Engineer: The target is the bacterial exodeoxyribonuclease 7 small subunit: MSKEISSLSYEQARDELQEVVQQLEQQNVSLESSMALWERGEALAKHCEEWLSGARKKLDKASKERQTK

The starting minibinder is: SEEEILKPLKEFKKLMRELIKTFKLEAEVDDDEDSSEEDKAAILKLAKAAIKKLLKASLSIRKAIMDQFGDSDSDDDDDKKDD

Predicted structure:
């Protein structure tokens, strides 16, 4: 349990997703391992989505406040 | 059966590869001074859309697991997410 997903930065979550993809692409992945990788990939993706929703919200707010009017 | 889970897992893997491509574009734009804030926002929106597709495919895997391991003939009413 070296890294809890909730404590990962966005960049760290992206890196972990890349590792999950590499493991899922292996030819001899068992069903059990595939399901574990899927669960980790899903959790990482949710973490990334939450970060992106925050970043999108900041961008929308900044754009609205920067209107010349 | 295992194939009912493995088949949507292949779709999930494909969508994860698409998401990784979006992340690589995001990193390139973040490094490029000529990129506008609108370009960065567009790429972040693409990444979010790719994640939404991925999570939707993940629901298919979850349903396949529930169908295979659970007594699921009448539990589909949890799919009321069409709200």
């Amino acid at each position: 349990m070296s890294k809890e997903i909730s404590s990962l930065s966005y960049e760290q979550a992206r890196d972990e997703l890349q590792e999950v993809v590499q493991q899922l692409e292996q030819q001899n992945v068992s069903l059990e391992s595939s399901m574990a990788l899927w669960e980790r990939g899903e959790a990482l993706a949710k973490h990334c989505e939450e970060w992106l929703s925050g970043a999108r919200k900041k961008l929308d707010k900044a754009s609205k406040e920067r209107q010349t009017k | 059966s295992e194939e009912e889970i493995l088949k949507p897992l292949k779709e999930f893997k494909k969508l994860m590869r698409e998401l990784i491509k979006t992340f690589k574009l995001e990193a390139e734009v973040d490094d490029d001074e000529d990129s506008s804030e609108e370009d960065k926002a567009a790429i972040l929106k693409l990444a979010k859309a790719a994640i939404k597709k991925l999570l939707k495919a993940s629901l298919s895997i979850r349903k396949a697991i529930m169908d295979q391991f659970g007594d699921s003939d009448s539990d589909d009413d949890d799919d009321k997410k069409d709200d």

Where do they meet?

Analyst: Two binder helices lie along a mostly helical site. Target L17, V21, L24, L31, W38 and L52 offer hydrophobic surface, bordered by charged groups such as R14, E25 and E42. All structures and binding outcomes here come from computation, not measurement.

Engineer: The first candidate swaps binder E2F and F12I. E2 touches target L31, and F12 rests on target L24 and W38.

Analyst: The pair is predicted to be very damaging. No reliable bound arrangement emerges, so there are no new contacts to interpret. Losing the ring beside W38 may matter, but the swaps aren't tested separately.

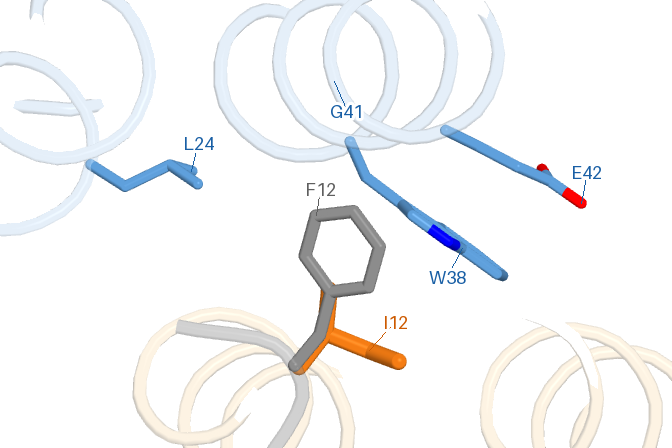
F12I near target L24 and W38, with the old side chain gray, the new one orange and target residues blue. The close-ups each come from a single predicted structure, whose polar contacts are dashed; the text goes by what most predictions agree on, which may be fewer bonds.

Engineer: What about L19M with E26D? L19 grazes target L17, while E26 hydrogen-bonds to target Y10 and forms a salt bridge with R14.

Analyst: Predicted binding is reduced. M19 settles against L17 and D26 keeps the Y10 bond, but the salt bridge disappears. Aspartate, one carbon shorter, probably cannot reach both partners.

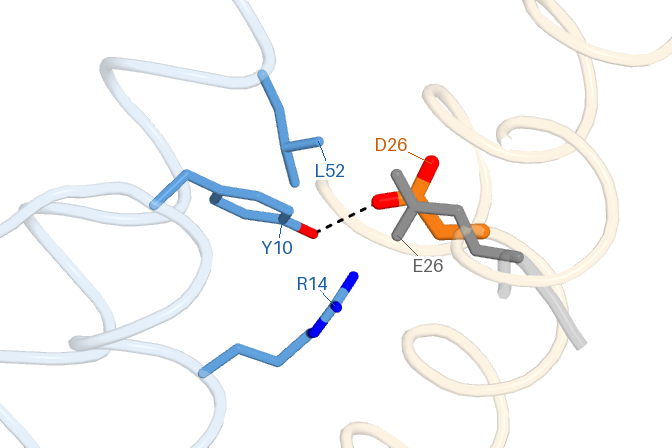
E26D beside target Y10 and R14.

Engineer: Next come K13L, L54V and I61V. K13 lies against target L24 and E25, L54 brushes target A45, and I61 touches target W38.

Analyst: Predicted affinity is higher, and this becomes the parent sequence, the design later swaps build on. L13 adds target V21 to its contacts, while V54 and V61 keep their predecessors' partners. Leucine plausibly suits that hydrophobic patch better than lysine, though the credit is shared.

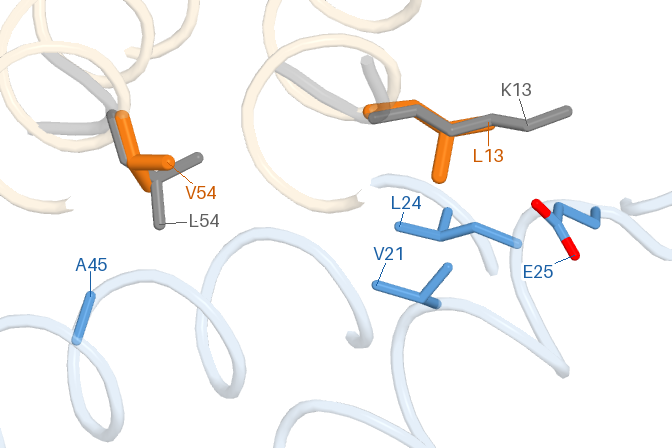
K13L and L54V with target V21, L24, E25 and A45.

Engineer: How do I20E, E37D and L55M fare? I20 sits on target L17 and Q18, E37 skims target L59, and L55 leans on target K46.

Analyst: The predicted effect is strongly negative, and the binder has no dependable placement. Pushing a carboxylate against L17 is a likely cost, since a buried charge gives up its water.

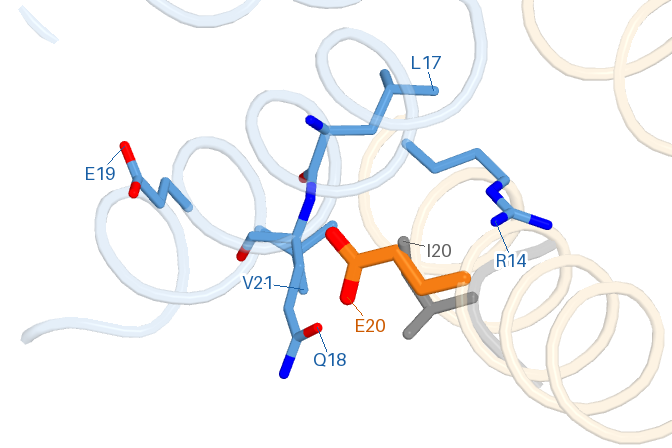
I20E overlaid on the earlier design's pose, near target L17, Q18 and V21.

Engineer: Take I20L at that same L17 and Q18 patch, plus K45D. K45 has no consistent target partner.

Analyst: This is predicted to improve binding, so both swaps stay. L20 also reaches target V21, D45 forms a salt bridge with target R56, and binder L44 shifts toward A55 and R56. Hydrophobic fit and the charge reversal could both contribute.

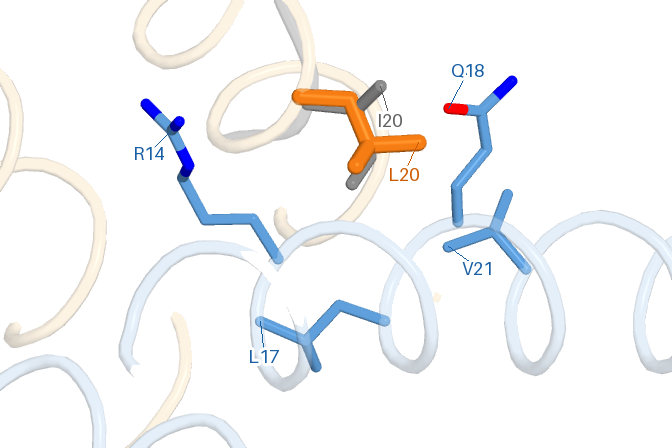
I20L among target L17, Q18 and V21.

Engineer: And L19M with S58R? L19 is at the fringe of target L17, and S58 hydrogen-bonds to target W38 and E42.

Analyst: Predicted affinity is much lower. M19 meets target L17 and A45, and R58 pairs with E42, but both serine hydrogen bonds vanish, as does binder E26's bond to Y10. A new salt bridge may not repay disturbing a small, well-fitted polar residue.

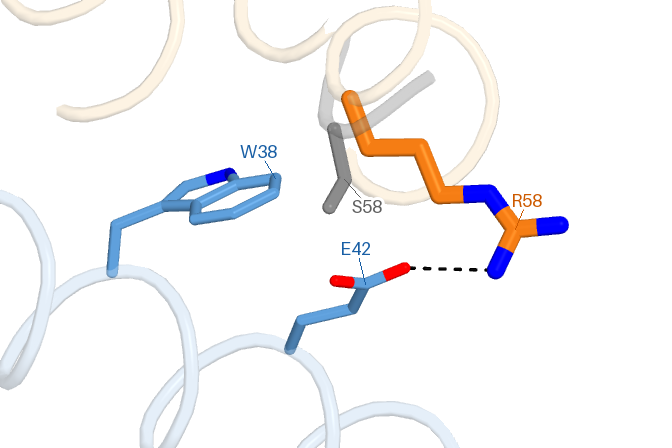
S58R beside target W38 and E42.

Engineer: Consider E26M, L44M and I51R. E26 holds target Y10 and R14, L44 touches target A55 and R56, and I51 covers target A45, C48 and E49.

Analyst: They are predicted to impair binding severely. M26 trades its polar partners for target L52, M44 keeps only R56, and R51 only E49. The likely problem is lost polar anchoring together with poorer hydrophobic cover.

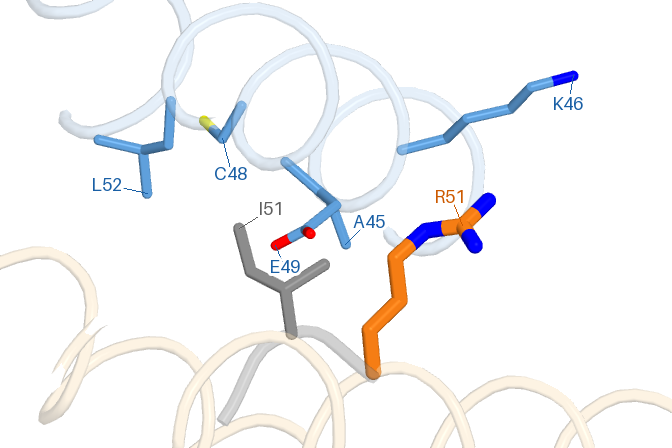
I51R near target A45, C48 and E49.

Engineer: What happens with F12L and K48M? F12 now contacts target W38 and G41, and K48 runs along target L52 and S53.

Analyst: Predicted binding is reduced. M48 adds target R56, but L12 loses G41, and binder E2 and L9 lose contacts too. As with F12I, a smaller side chain may leave the space by W38 underfilled.

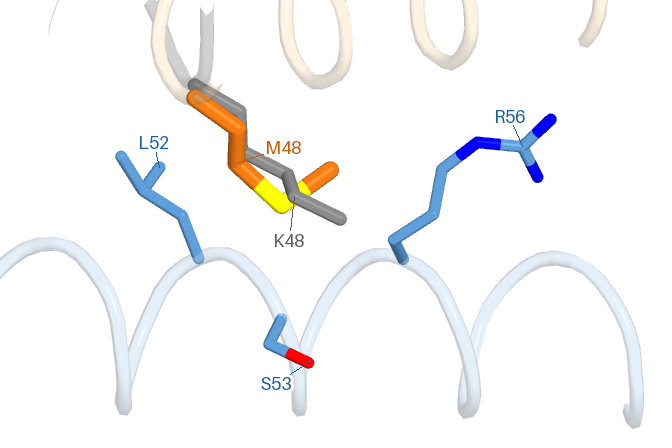
K48M with target L52, S53 and R56.

Engineer: Now M16H, K48L and L55E. M16 touches target L17 and V21, K48 target L52 and S53, and L55 target K46.

Analyst: The predicted effect is negative. H16 keeps the same partners and L48 adds target R56, but E55 lands near target E49. Repulsion between those acids is a plausible cost, as is a polar ring on a hydrophobic patch.

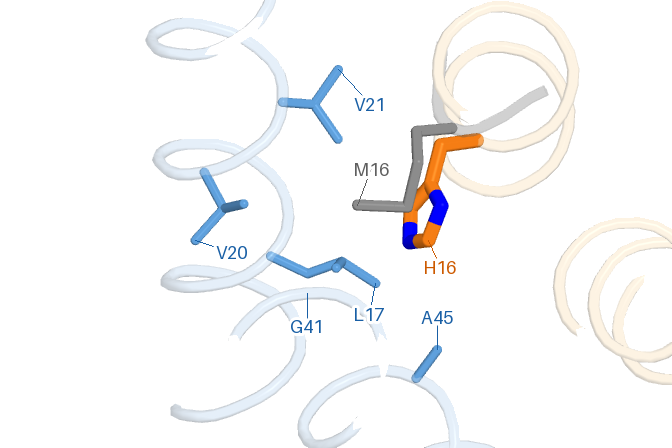
M16H near target L17, V20 and V21.

Engineer: How about A27R, E37I and A41I? A27 just reaches target R14, E37 has no stable partner, and A41 touches target R56.

Analyst: The set is predicted to be advantageous and joins the parent sequence. I37 meets target A62 and S63, and I41 adds L59, probably extending the hydrophobic interface along that helix. R27 is ambiguous, pairing with target D15 but sitting near the positive R14.

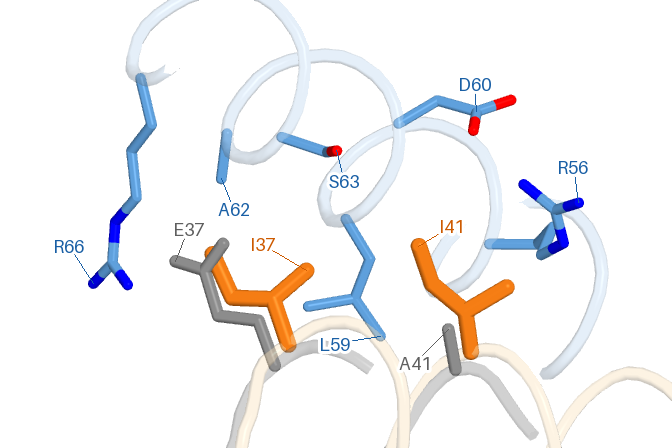
E37I and A41I along target R56, L59, A62 and S63.

Engineer: Suppose we take F23L, D45Q and S58H. F23 spans target R14, L17 and C48, D45 pairs with target R56, and S58 bonds to target W38 and E42.

Analyst: Predicted binding is greatly reduced. L23 touches target Y10 and R14 but leaves L17 and C48, and Q45 hardly reaches R56. H58 keeps only the W38 hydrogen bond, and binder R62 loses its bridge to E42. Any of these losses could matter.

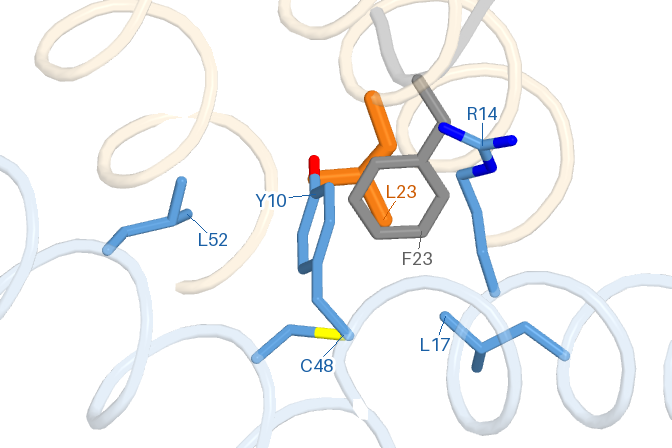
F23L among target Y10, R14, L17 and C48.

Engineer: What of D45N and L55I? D45 has its bridge to target R56, and L55 lies on target K46.

Analyst: Predicted affinity is lower. I55 still touches K46, while N45 offers R56 a hydrogen bond in place of the salt bridge. That suggests the negative charge is useful, although isoleucine's branching could also cost something.

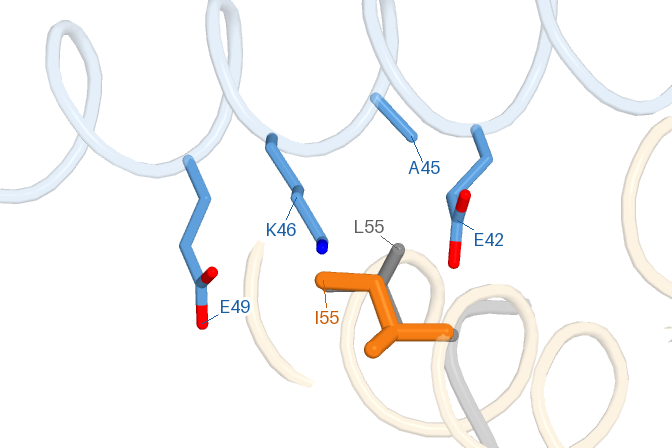
L55I near target E42, K46 and E49.

Engineer: Then there are E26Y, I41L and R62E. E26 engages target Y10 and R14, I41 touches target R56 and L59, and R62 lies on target W38 while pairing with E42.

Analyst: That candidate is predicted to be highly damaging. L41 keeps its partners, Y26 moves to target W51, and E62 retains only W38. Losing the bridges to R14 and E42 is the likeliest explanation.

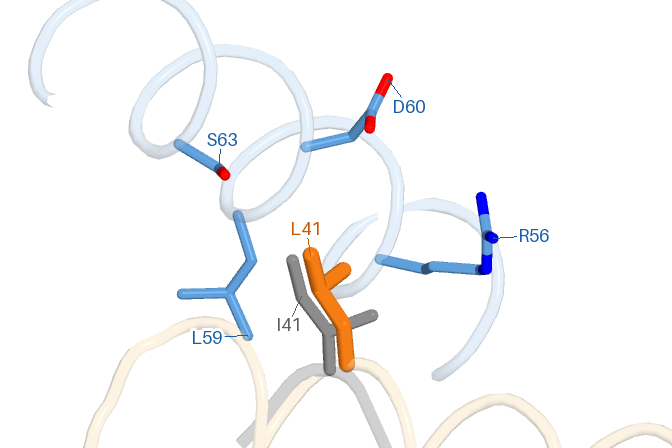
I41L beside target R56 and L59.

Engineer: Where do L13F and A47K lead? L13 contacts target V21, L24 and E25, and A47 touches target L52.

Analyst: They are predicted to impair binding. K47 gains a hydrogen bond to target Y10, but F13 turns from V21 and E25 toward S34 and W38, and binder F12 loses L24. The added ring may crowd its neighbour.

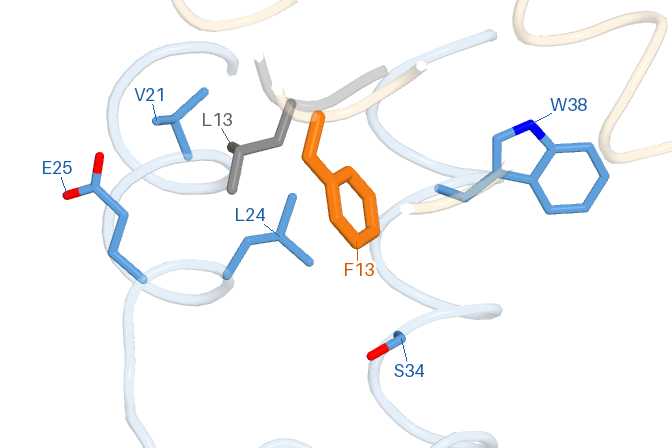
L13F with target V21, L24, S34 and W38.

Engineer: Take V54M, L55D and I65L. V54 grazes target A45, L55 rests on target K46, and I65 touches target M35 and W38.

Analyst: The predicted effect is negative. M54 sits more firmly on A45 and L65 keeps its partners, but D55 leaves K46 and approaches target E42. As with L55E, an acid here probably meets repulsion.

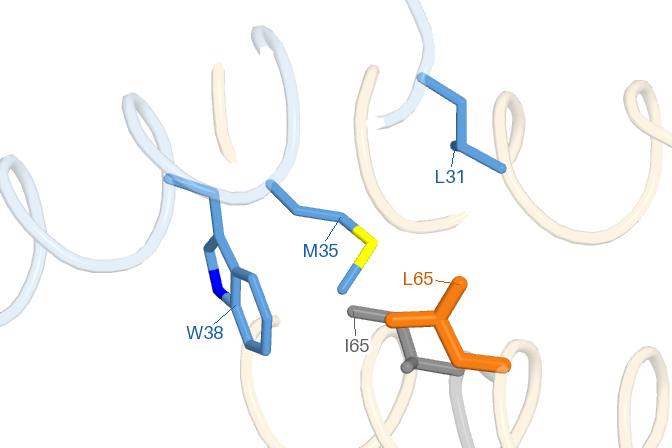
I65L near target M35 and W38.

Engineer: What about F23I, E26I and V61W? F23 spans target R14, L17 and C48, E26 holds target Y10 and R14, and V61 touches target W38.

Analyst: Predicted affinity falls sharply. I23 keeps only R14, and I26 makes no polar bonds. W61 adds target M35, but binder E2, I5 and L9 lose contacts. The first helix seems to loosen at both ends.

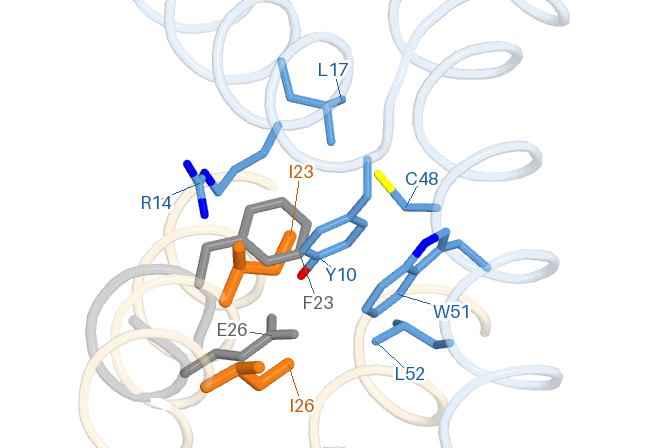
F23I and E26I near target Y10, R14, L17 and C48.

Engineer: Next are E2A, K48R and V61P. E2 touches target L31, K48 target L52, and V61 target W38.

Analyst: Predicted binding is reduced. A2 loses L31, though R48 gains a salt bridge with target E49 and P61 still meets W38. Proline may strain the helix, since it lacks a backbone hydrogen-bond donor.

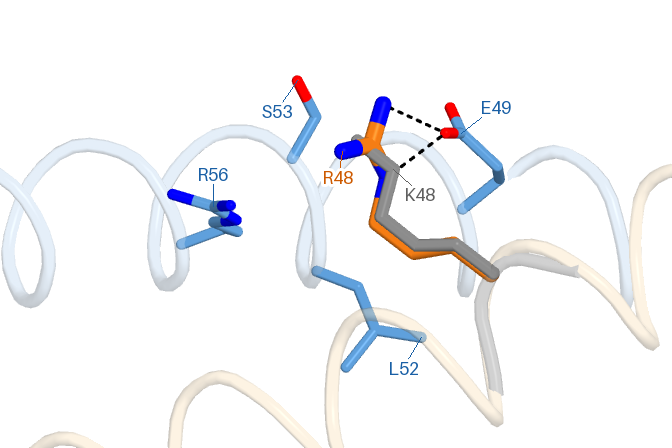
K48R with target E49, L52 and S53.

Engineer: And L6R, L44I and K52M? L6 currently has no regular partner, L44 lies along target L52, A55, R56 and L59, and K52 skims target E49.

Analyst: Predicted binding is improved, and all three are carried forward. R6 hydrogen-bonds to the backbone of target V29, in a loop, and rests on L31. I44 gives up L59, and M52 has no lasting contact. The loop bond is a plausible source of the gain.

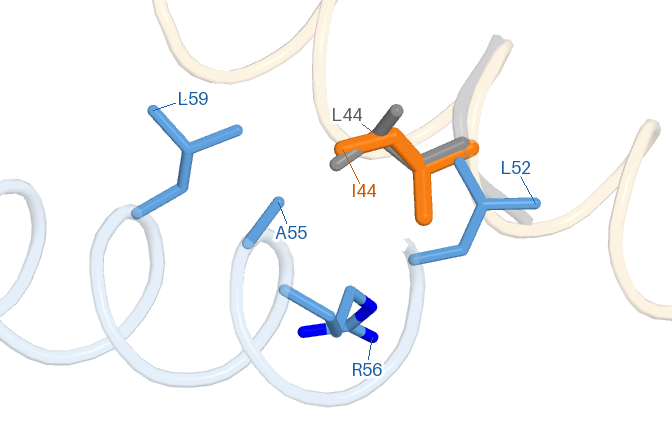
L44I along target L52, A55, R56 and L59.

Engineer: How do R6N, R27A and I41L compare? R6 holds target V29 and L31, R27 sits near target R14, and I41 touches target R56 and L59.

Analyst: They are predicted to be damaging. N6 loses both partners, A27 scarcely meets R14, and L41 adds target D60. Asparagine is probably too short to reach the loop, and removing the like-charge pairing at 27 doesn't rescue the set.

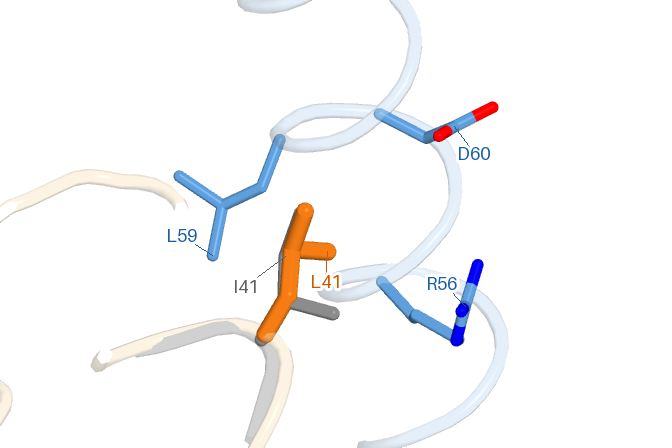
I41L with target R56, L59 and D60.

Engineer: Which design comes out best overall?

Analyst: The parent sequence that gained L6R, L44I and K52M, with a confidently modelled interface and predicted binding far better than the start's: SEEEIRKPLKEFLKLMRELLKTFKLEREVDDDEDSSIEDKIAIIDLAKAAIMKVLKASLSVRKAIMDQFGDSDSDDDDDKKDD

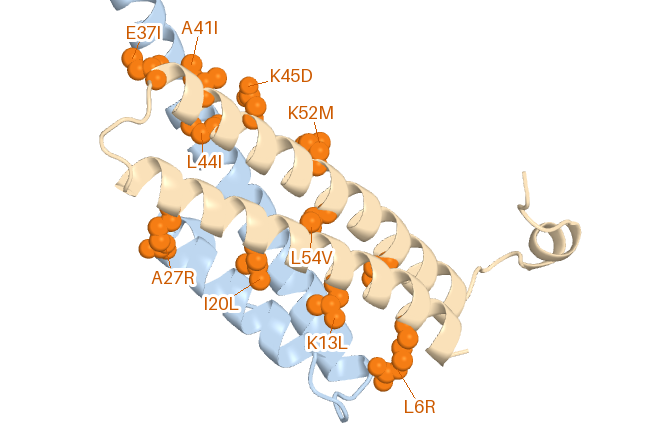
The whole final complex, target pale blue and binder pale orange, with side chains that differ from the start as orange spheres.

Engineer: So what does this target want from a binder?

Analyst: The predictions favor a long hydrophobic face with specific polar partners, though every candidate combines swaps, so individual roles are inferred. On the binder's first helix, F12 meets target W38, F23 spans target L17 and C48, and L13, M16 and L20 surround target V21. On the second, I37, I41, I44 and I51 follow the target from S63 back to A45, while V61 and I65 cover target W38.

Among polar binder residues, they favor R6 at the target's V29 backbone, E26 at target Y10 and R14, D45 opposite target R56, and S58 and R62 at target W38 and E42. They argue against shrinking the rings at binder 12 and 23, replacing E26, adding bulk at 58, placing charges at 20 or 51 or acids at 55 or 62, and putting proline in the helix.